Student: Which surface of ClpS, the Bdellovibrio Clp protease adapter, does this antibody Fv cover?
Target: MSTRPLNNPDFDLDIDNETEEPKQYKVLLMNDDYTPMDFVIFVLKKFFNKNETDAYQIMLDVHNKGSGLCGIYTFEVAESKVSQVNQFSKANQHPLTATLEEM
Starting design: VH: QVQLVQSGAEVKKPGASVKVSCKASGYTFTDDTMQWVRQAPGQGLEWMGEIFPSVGEAEYTENFKDRVTMTRDTSTSTVYMELSSLRSEDTAVYYCARFPYGPEKLLTLDVWGQGTLVTVSS VL: DIQMTQSPSSLSASVGDRVTITCGASENIDDNLNWYQQKPGKAPKLLIYGASSLEDGVPSRFSGSGSGTDFTLTISSLQPEDFATYYCQNTKELPLTFGQGTKVEIK

The two are predicted to dock like this:
């Protein structure tokens, strides 16, 4: 939604000439000591459409590196993915969380 | 020692249902998925689907999704496969097999149950 | 779905022969391929995982090779106990499809 004024006589100096490319955000799964491995795999397959091998590699990254990159999206999509994962984890009583981070 | 023990052989009539159990021992039941594979007499192996024990969700092949239900009971470390609306071509040995996510044996069916023969005849 | 095609469907060979079984995938699966051995009346047994890694306890005469779409199981010196049917399996994505099998008979 644009909130820019319709009446813009001073916009000859308009800095809105910047590229309107949407900023992209990483969605990360965060490590914890309690979430079962098959649950992490399920989340990756269900919410991020990962195949068997990609889901497994991301799960290993979560375990070994503290976080795993699930995908790169616009803010609104990234926020939706984070919300879906965190709600699903809570509903299943697991501490697994997702976060988003600007690229 | 990882072990998968399945329920015994069954004889069914067309149109009935069968529920095969697979009891797991020797590992953390909720760490790995359980897969189901069947084999008709003289035929090859056919992957049917998988279940995630920690969440109780399953994925099925297109061929079976309308007739198969996979469930689990974490208190007994047991998975179940129920196939409904049986036909004579469902006569097969049904196997459960573990699909581990451990670091050493990636993406393998490393331990198999002994198989359960289901015979569908009129 | 990824289709797995084995060749040959059956073969007959003498003890000591080198036996080669091939498996083709309908699309690239990198090295996500397993090989299983099944003897009559028994469950399948894992032999090779990740295209080329030998499962513990499997004799060293078994080996696997290939990547992408073309894979090979080799038995360097066939033994009488190797009479069995061999299956390849895709593990890259669901469904985890099997090849149709290769029956090995000792002549």
């Amino acid at each position: 939604m644009s909130t820019r004024p319709l009446n813009n006589p001073d916009f000859d100096l308009d800095i809105d000439n910047e590229t309107e490319e949407p900023k992209q955000y990483k969605v990360l799964l965060m490590n914890d000591d309690y979430t079962p491995m098959d649950f992490v795999i399920f989340v990756l397959k269900k919410f991020f459409n990962k195949n068997e091998t990609d889901a497994y590699q991301i799960m290993l990254d979560v375990h070994n590196k503290g976080s795993g990159l699930c995908g790169i999206y616009t803010f609104e999509v990234a926020e939706s993915k984070v919300s879906q994962v965190n709600q699903f984890s809570k509903a299943n009583q697991h501490p697994l969380t997702a976060t988003l981070e600007e690229m | 020692q990882v072990q998968l023990v399945q329920s015994g052989a069954e004889v069914k009539k067309p149109g009935a249902s069968v529920k095969v159990s697979c009891k797991a021992s020797g590992y953390t039941f909720t760490d790995d998925t359980m897969q189901w594979v069947r084999q008709a007499p003289g035929q090859g192996l056919e992957w049917m689907g998988e279940i995630f024990p920690s969440v109780g969700e399953a994925e099925y092949t297109e061929n079976f999704k309308d007739r198969v239900t996979m469930t689990r009971d974490t208190s007994t470390s047991t998975v179940y496969m129920e196939l409904s609306s049986l036909r004579s071509e469902d006569t097969a040995v049904y196997y459960c097999a573990r699909f581990p996510y451990g670091p050493e044996k990636l993406l393998t069916l490393d331990v198999w149950g002994q198989g359960t023969l289901v015979t569908v005849s009129s | 779905d990824i289709q797995m095609t084995q060749s040959p469907s059956s073969l007959s060979a003498s003890v000591g022969d080198r036996v080669t079984i091939t498996c083709g995938a309908s699309e690239n699966i990198d090295d996500n391929l397993n090989w299983y051995q099944q003897k009559p009346g028994k469950a399948p047994k894992l032999l090779i995982y990740g295209a080329s890694s030998l499962e513990d306890g499997v004799p060293s005469r078994f080996s696997g090779s290939g990547s992408g779409t073309d894979f090979t199981l080799t038995i360097s010196s066939l033994q009488p106990e190797d009479f069995a049917t061999y299956y390849c399996q895709n593990t890259k994505e669901l469904p985890l499809t099997f090849g149709q099998g290769t029956k090995v008979e000792i002549k």

Tutor: A mostly helical patch, running from P36 and acidic D38 past F39, F42 and K45 to E52, T53 and Y56. Numbering is sequential along each chain; antibody residues are marked heavy or light, and the rest are the target's. Structures and the effects of swaps are all computed, not measured.

Student: Is heavy D to S at position 31, with light L to T at 94, likely to harm binding?

Tutor: No, it is predicted to help. Heavy S31 loses its packing on M37 but keeps the backbone hydrogen bond to D38. Light T94 only grazes E52, while heavy E59 gains a salt bridge to K45. Removing a negative charge near D38 may help, though neither swap is tested alone. Both carry forward.

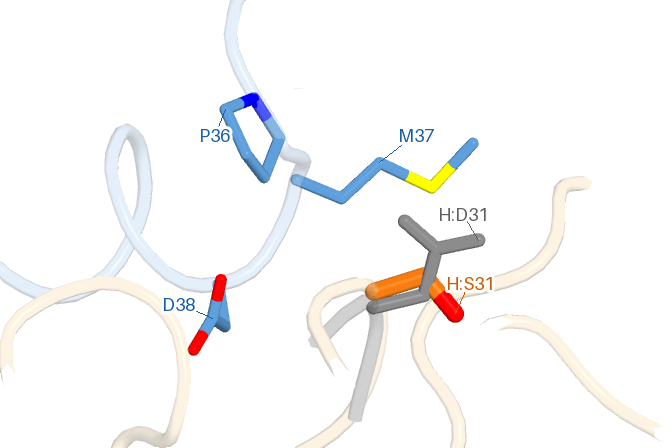
Heavy D to S at 31 beside P36, M37 and D38, with the old side chain gray, the new orange and target residues blue. Throughout, dashed lines are the polar contacts of just the one model drawn; the text follows the consensus of the predictions, so the two can differ.

Student: Evaluate heavy V to S at 55 with E to W at 57: better, worse or equivalent?

Tutor: A far worse predicted binder. Heavy V55 nestles against F39, F42 and F88, whereas serine reaches only F39. Tryptophan lies on F42, as glutamate does. Lost hydrophobic packing is a plausible cause, but the bulky tryptophan may share the blame.

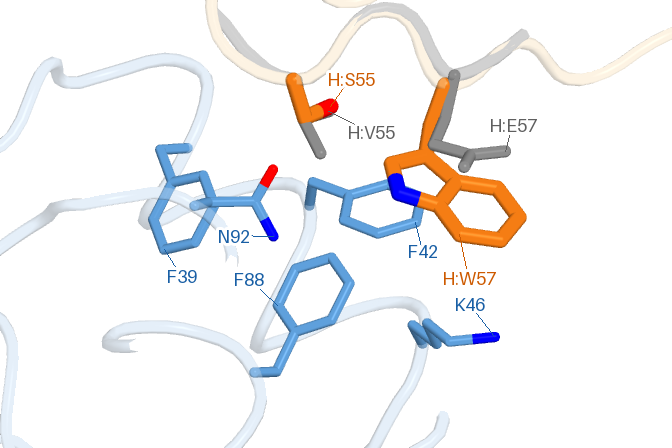
Heavy V to S at 55 and E to W at 57, near F39, F42 and F88.

Student: Should heavy F to L at 52 with E to F at 59 make it stick better?

Tutor: No, predicted binding is much worse. Leucine keeps D38 and F42 but misses I41. Heavy F59 packs on F42 and K45 at the cost of the salt bridge. Either loss could matter.

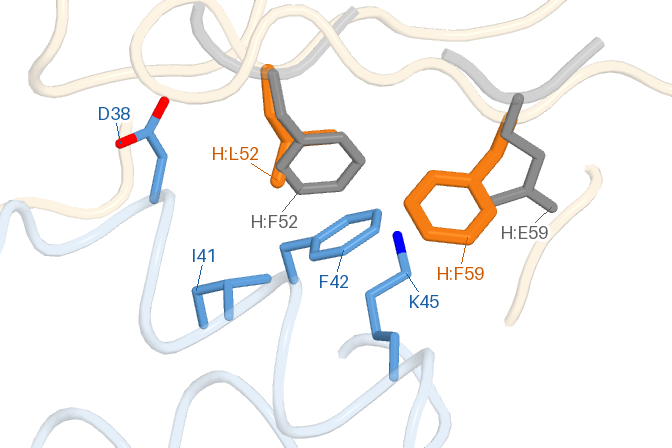
Heavy F to L at 52 and E to F at 59, near I41, F42 and K45.

Student: Does light K to Y at 92 reduce predicted affinity?

Tutor: No, it seems steady. Tyrosine adds a hydrogen bond to N51 and packs on N51 and T53. Both versions bond to E52 and T53 backbone to backbone, which may matter more than the side chain.

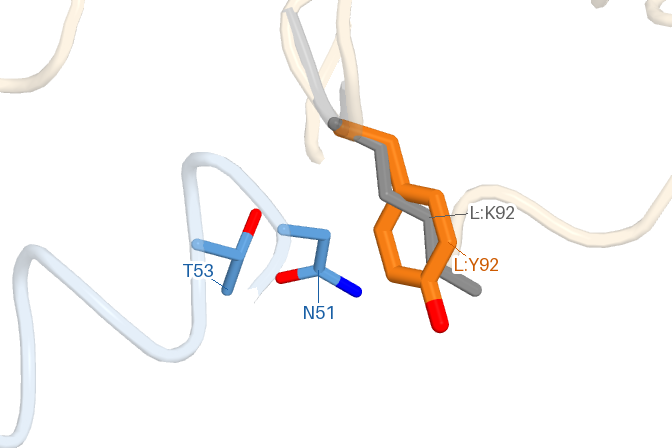
Light K to Y at 92, beside N51 and T53.

Student: Against the best design so far, does heavy D to S at 32 improve binding?

Tutor: Yes, predicted binding improves, and the swap stays. Either residue only brushes D38, but heavy T30 gains a backbone hydrogen bond to it. Removing a like charge probably lets this loop settle against D38.

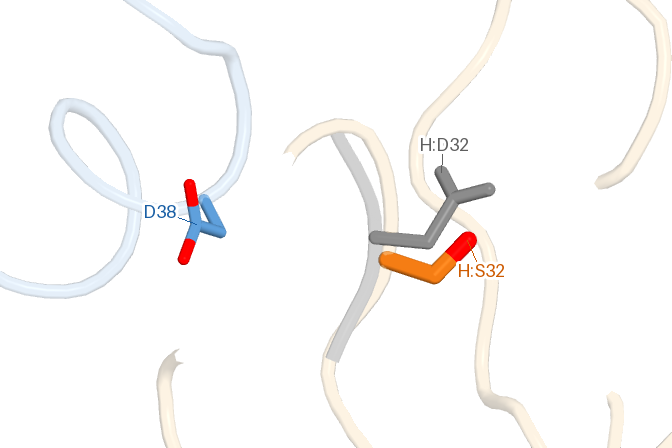
Heavy D to S at 32, beside D38.

Student: Is heavy L to Q at 107 likely to be harmful?

Tutor: No, likely neutral. Glutamine keeps Y56 and trades packing on T53 for a hydrogen bond to the E52 backbone, apparently an even exchange.

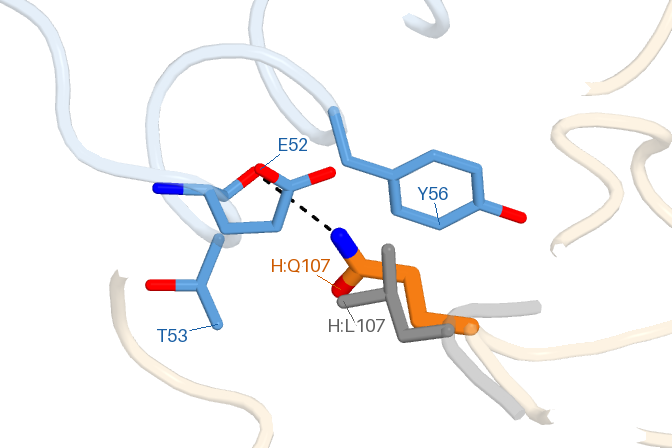
Heavy L to Q at 107, with E52, T53 and Y56.

Student: How does the mutant with heavy S to N at 54 and E to N at 59 rate?

Tutor: As a worse predicted binder. Heavy S54 packs on P36 and hydrogen-bonds to D38 and the F39 backbone. Asparagine keeps only its backbone bond to D38 and reaches H94 instead. Heavy N59 also gives up the K45 salt bridge, so this mutant cannot separate the causes.

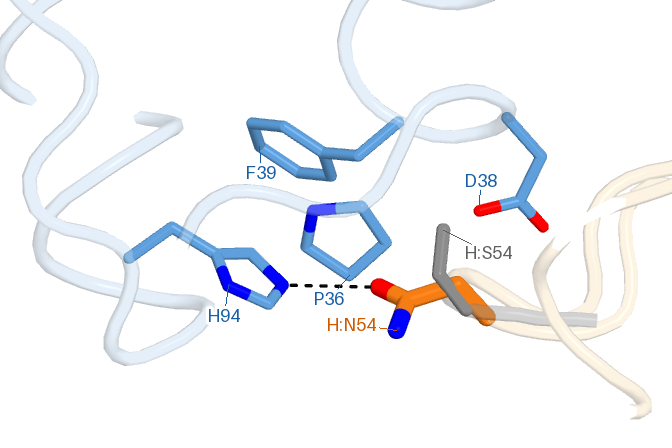
Heavy S to N at 54, among P36, D38, F39 and H94.

Student: Would heavy F to I at 52 with Y to E at 101 tighten binding?

Tutor: No, it is predicted to weaken it greatly. Isoleucine misses I41, as leucine does. Heavy Y101 spans M37, D38, I41, Y56 and M59, while glutamate makes no stable contact, perhaps repelled by D38 and E52. Either swap could be responsible.

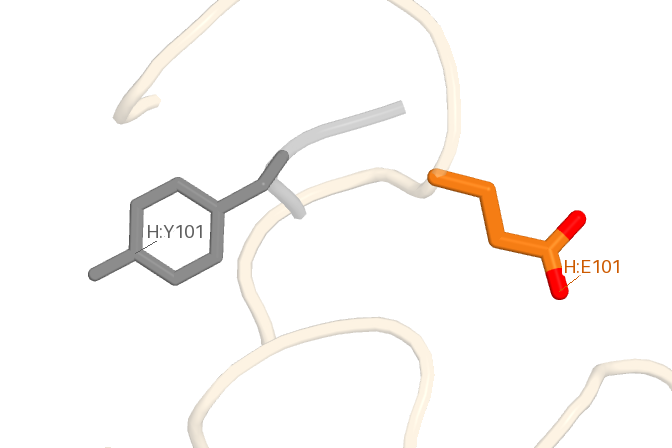
Heavy Y to E at 101, with the old binder laid onto the new pose and no target residue close enough to draw.

Student: Does heavy Y to N at 101 lower affinity?

Tutor: No, predicted affinity holds. Asparagine loses I41, M59 and a hydrogen bond to E52, but still packs on M37, D38 and Y56 and bonds to Y56. New hydrogen bonds from light N32 and light T91 to T53 may compensate. The ring itself appears dispensable.

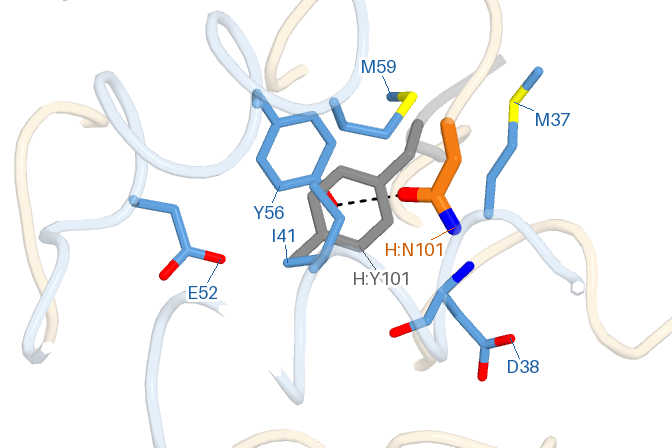
Heavy Y to N at 101, with M37, D38, I41 and Y56.

Student: Does heavy E to N at 59 with L to G at 107 beat the best design so far?

Tutor: No, predicted binding is on a par. The K45 salt bridge goes, as does heavy 107's packing on T53 and Y56, while heavy F52 picks up K45 and light N32 bonds to T53. That points toward heavy 54 as the problem in the earlier double-asparagine mutant.

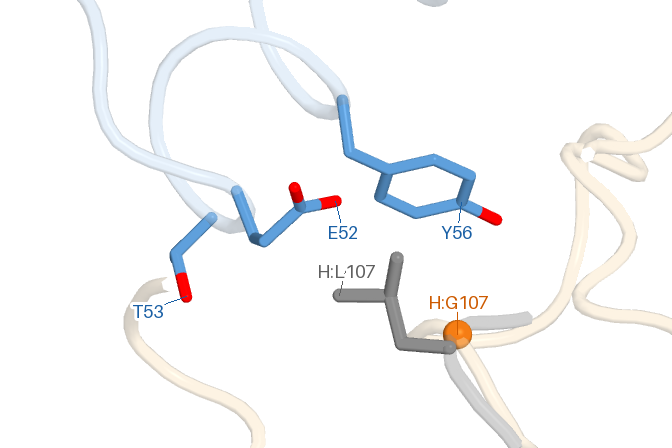
Heavy L to G at 107, near E52, T53 and Y56.

Student: Is heavy T to N at 30 likely to hurt?

Tutor: No, the prediction is neutral. Both residues pack on P36 and make the same backbone hydrogen bond to D38.

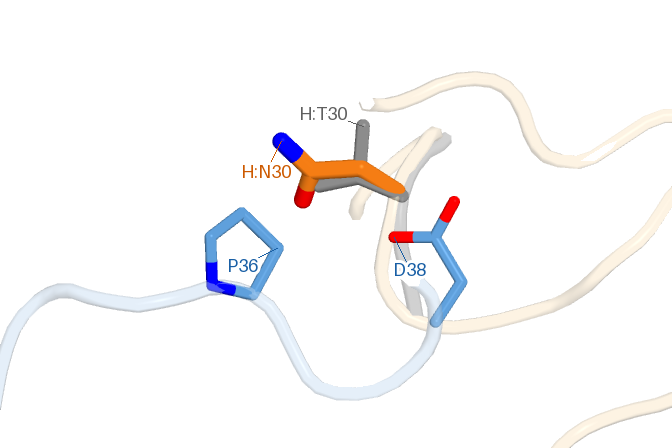
Heavy T to N at 30, beside P36 and D38.

Student: And heavy P to M at 103: better, worse or equivalent?

Tutor: Equivalent in the prediction. Proline skims M37 and Y56, while the longer methionine reaches L60 and H63. Extra contact at this edge seems to earn nothing.

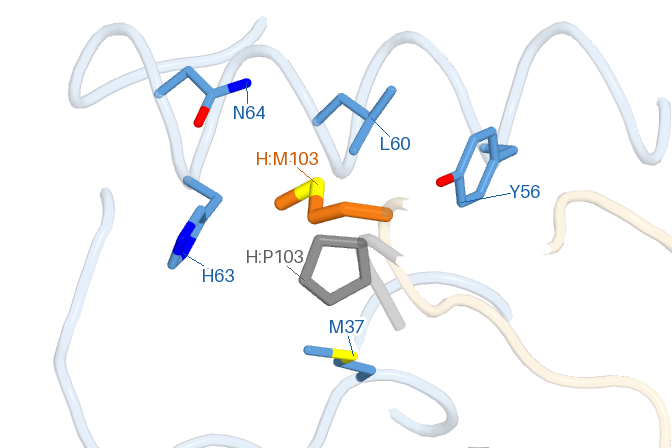
Heavy P to M at 103, with M37, Y56, L60 and H63.

Student: Does light N to T at 32 make it stick better?

Tutor: No, predicted binding stays roughly where it is. Both small polar side chains rest on T53.

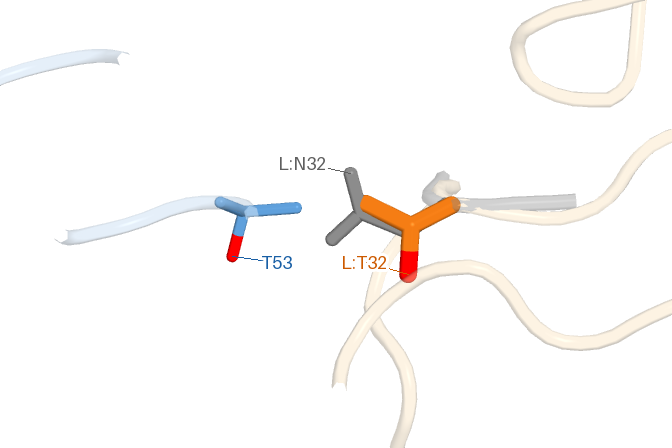
Light N to T at 32, beside T53.

Student: Does heavy P to S at 103 cost affinity?

Tutor: No, predicted affinity is steady. Serine is only in glancing contact with Y56, and proline's rigidity seems unnecessary here.

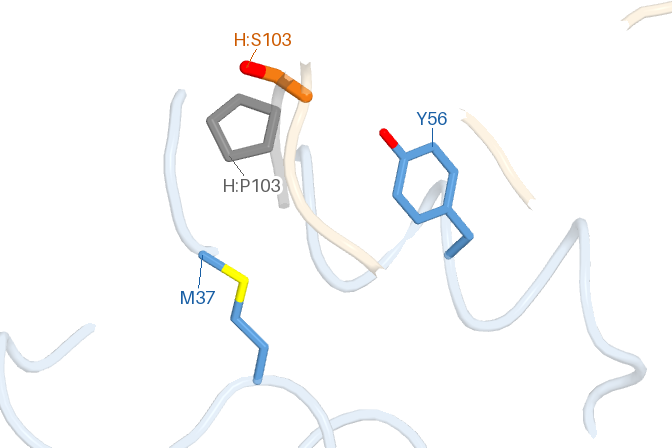
Heavy P to S at 103, near M37 and Y56.

Student: Compared with the best design so far, is heavy S to L at 54 an improvement?

Tutor: No, predicted binding declines. Leucine packs on P36 and F39, but the hydrogen bonds to D38 and F39 vanish, and heavy T30 loses P36 and D38. Since the asparagine mutant also fares worse, this spot at the start of a helix seems to suit a small hydroxyl.

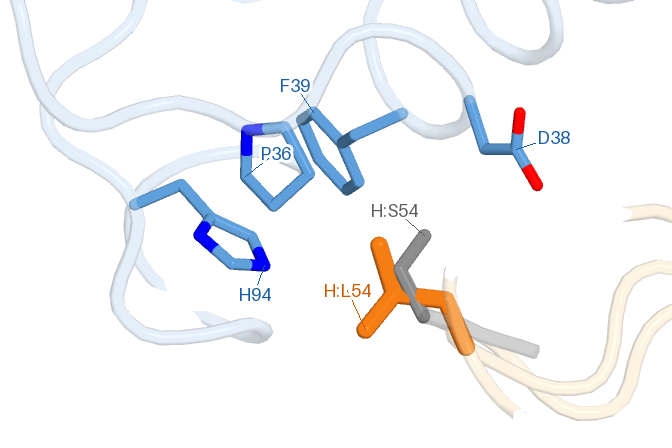
Heavy S to L at 54, among P36, D38, F39 and H94.

Student: Is heavy L to K at 106 likely to be harmful?

Tutor: No, likely beneficial, and it is kept. Leucine packs on Y56 while lysine hardly meets it, so the contacts don't explain the gain. Positive charge might suit this acidic target, but no new salt bridge appears.

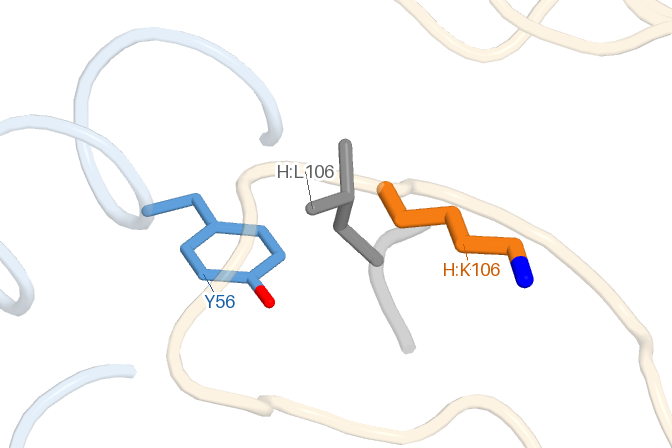
Heavy L to K at 106, beside Y56.

Student: What about heavy S to I at 32 with F to Y at 99?

Tutor: A far worse predicted binder. These positions still only graze D38 and E52, respectively, but heavy T30 loses P36 and D38, and heavy S54 loses P36. Added bulk may displace the loops, though which swap does so is unclear.

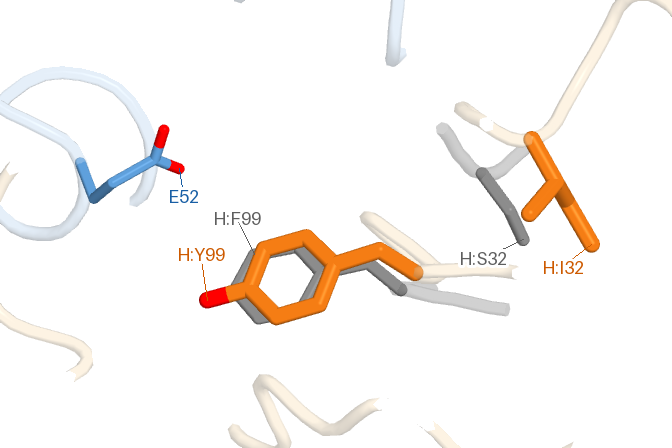
Heavy F to Y at 99 and S to I at 32, with E52.

Student: Which design is best overall?

Tutor: The one with heavy D to S at 31 and 32, heavy L to K at 106 and light L to T at 94. Its modelled interface is confident, and it is predicted to bind far better than the start.
Final design: VH: QVQLVQSGAEVKKPGASVKVSCKASGYTFTSSTMQWVRQAPGQGLEWMGEIFPSVGEAEYTENFKDRVTMTRDTSTSTVYMELSSLRSEDTAVYYCARFPYGPEKKLTLDVWGQGTLVTVSS VL: DIQMTQSPSSLSASVGDRVTITCGASENIDDNLNWYQQKPGKAPKLLIYGASSLEDGVPSRFSGSGSGTDFTLTISSLQPEDFATYYCQNTKETPLTFGQGTKVEIK

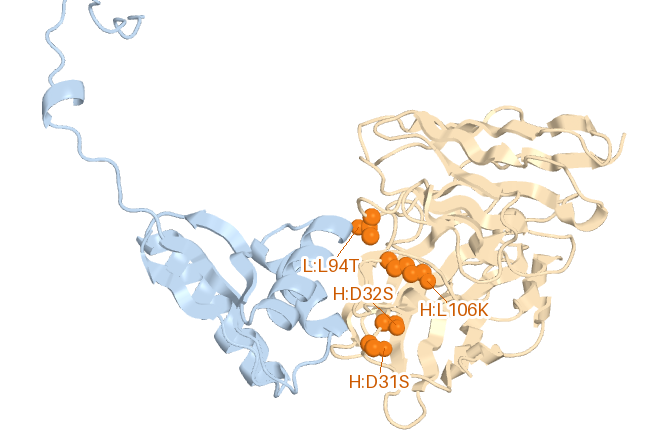
The final complex, target pale blue and binder pale orange, with side chains that differ from the start as orange spheres.

Student: So what does this target want from a binder?

Tutor: The predictions favor serine at heavy 54 to hydrogen-bond with D38 and F39, and small, uncharged residues at heavy 31 and 32, beside heavy T30's backbone bond to D38. They also favor keeping aromatic heavy F52 on I41 and F42, and hydrophobic heavy V55 on F39, F42 and F88, though that evidence comes from paired swaps.

Around Y56, heavy 101 accepts tyrosine or asparagine, and heavy 106 prefers lysine to leucine. Heavy 103 and 107 and light 32 and 92 are forgiving, and heavy E59's salt bridge appears optional. Avoid acidic side chains near D38, larger ones at heavy 54 and, tentatively, added bulk at heavy 32 and 99.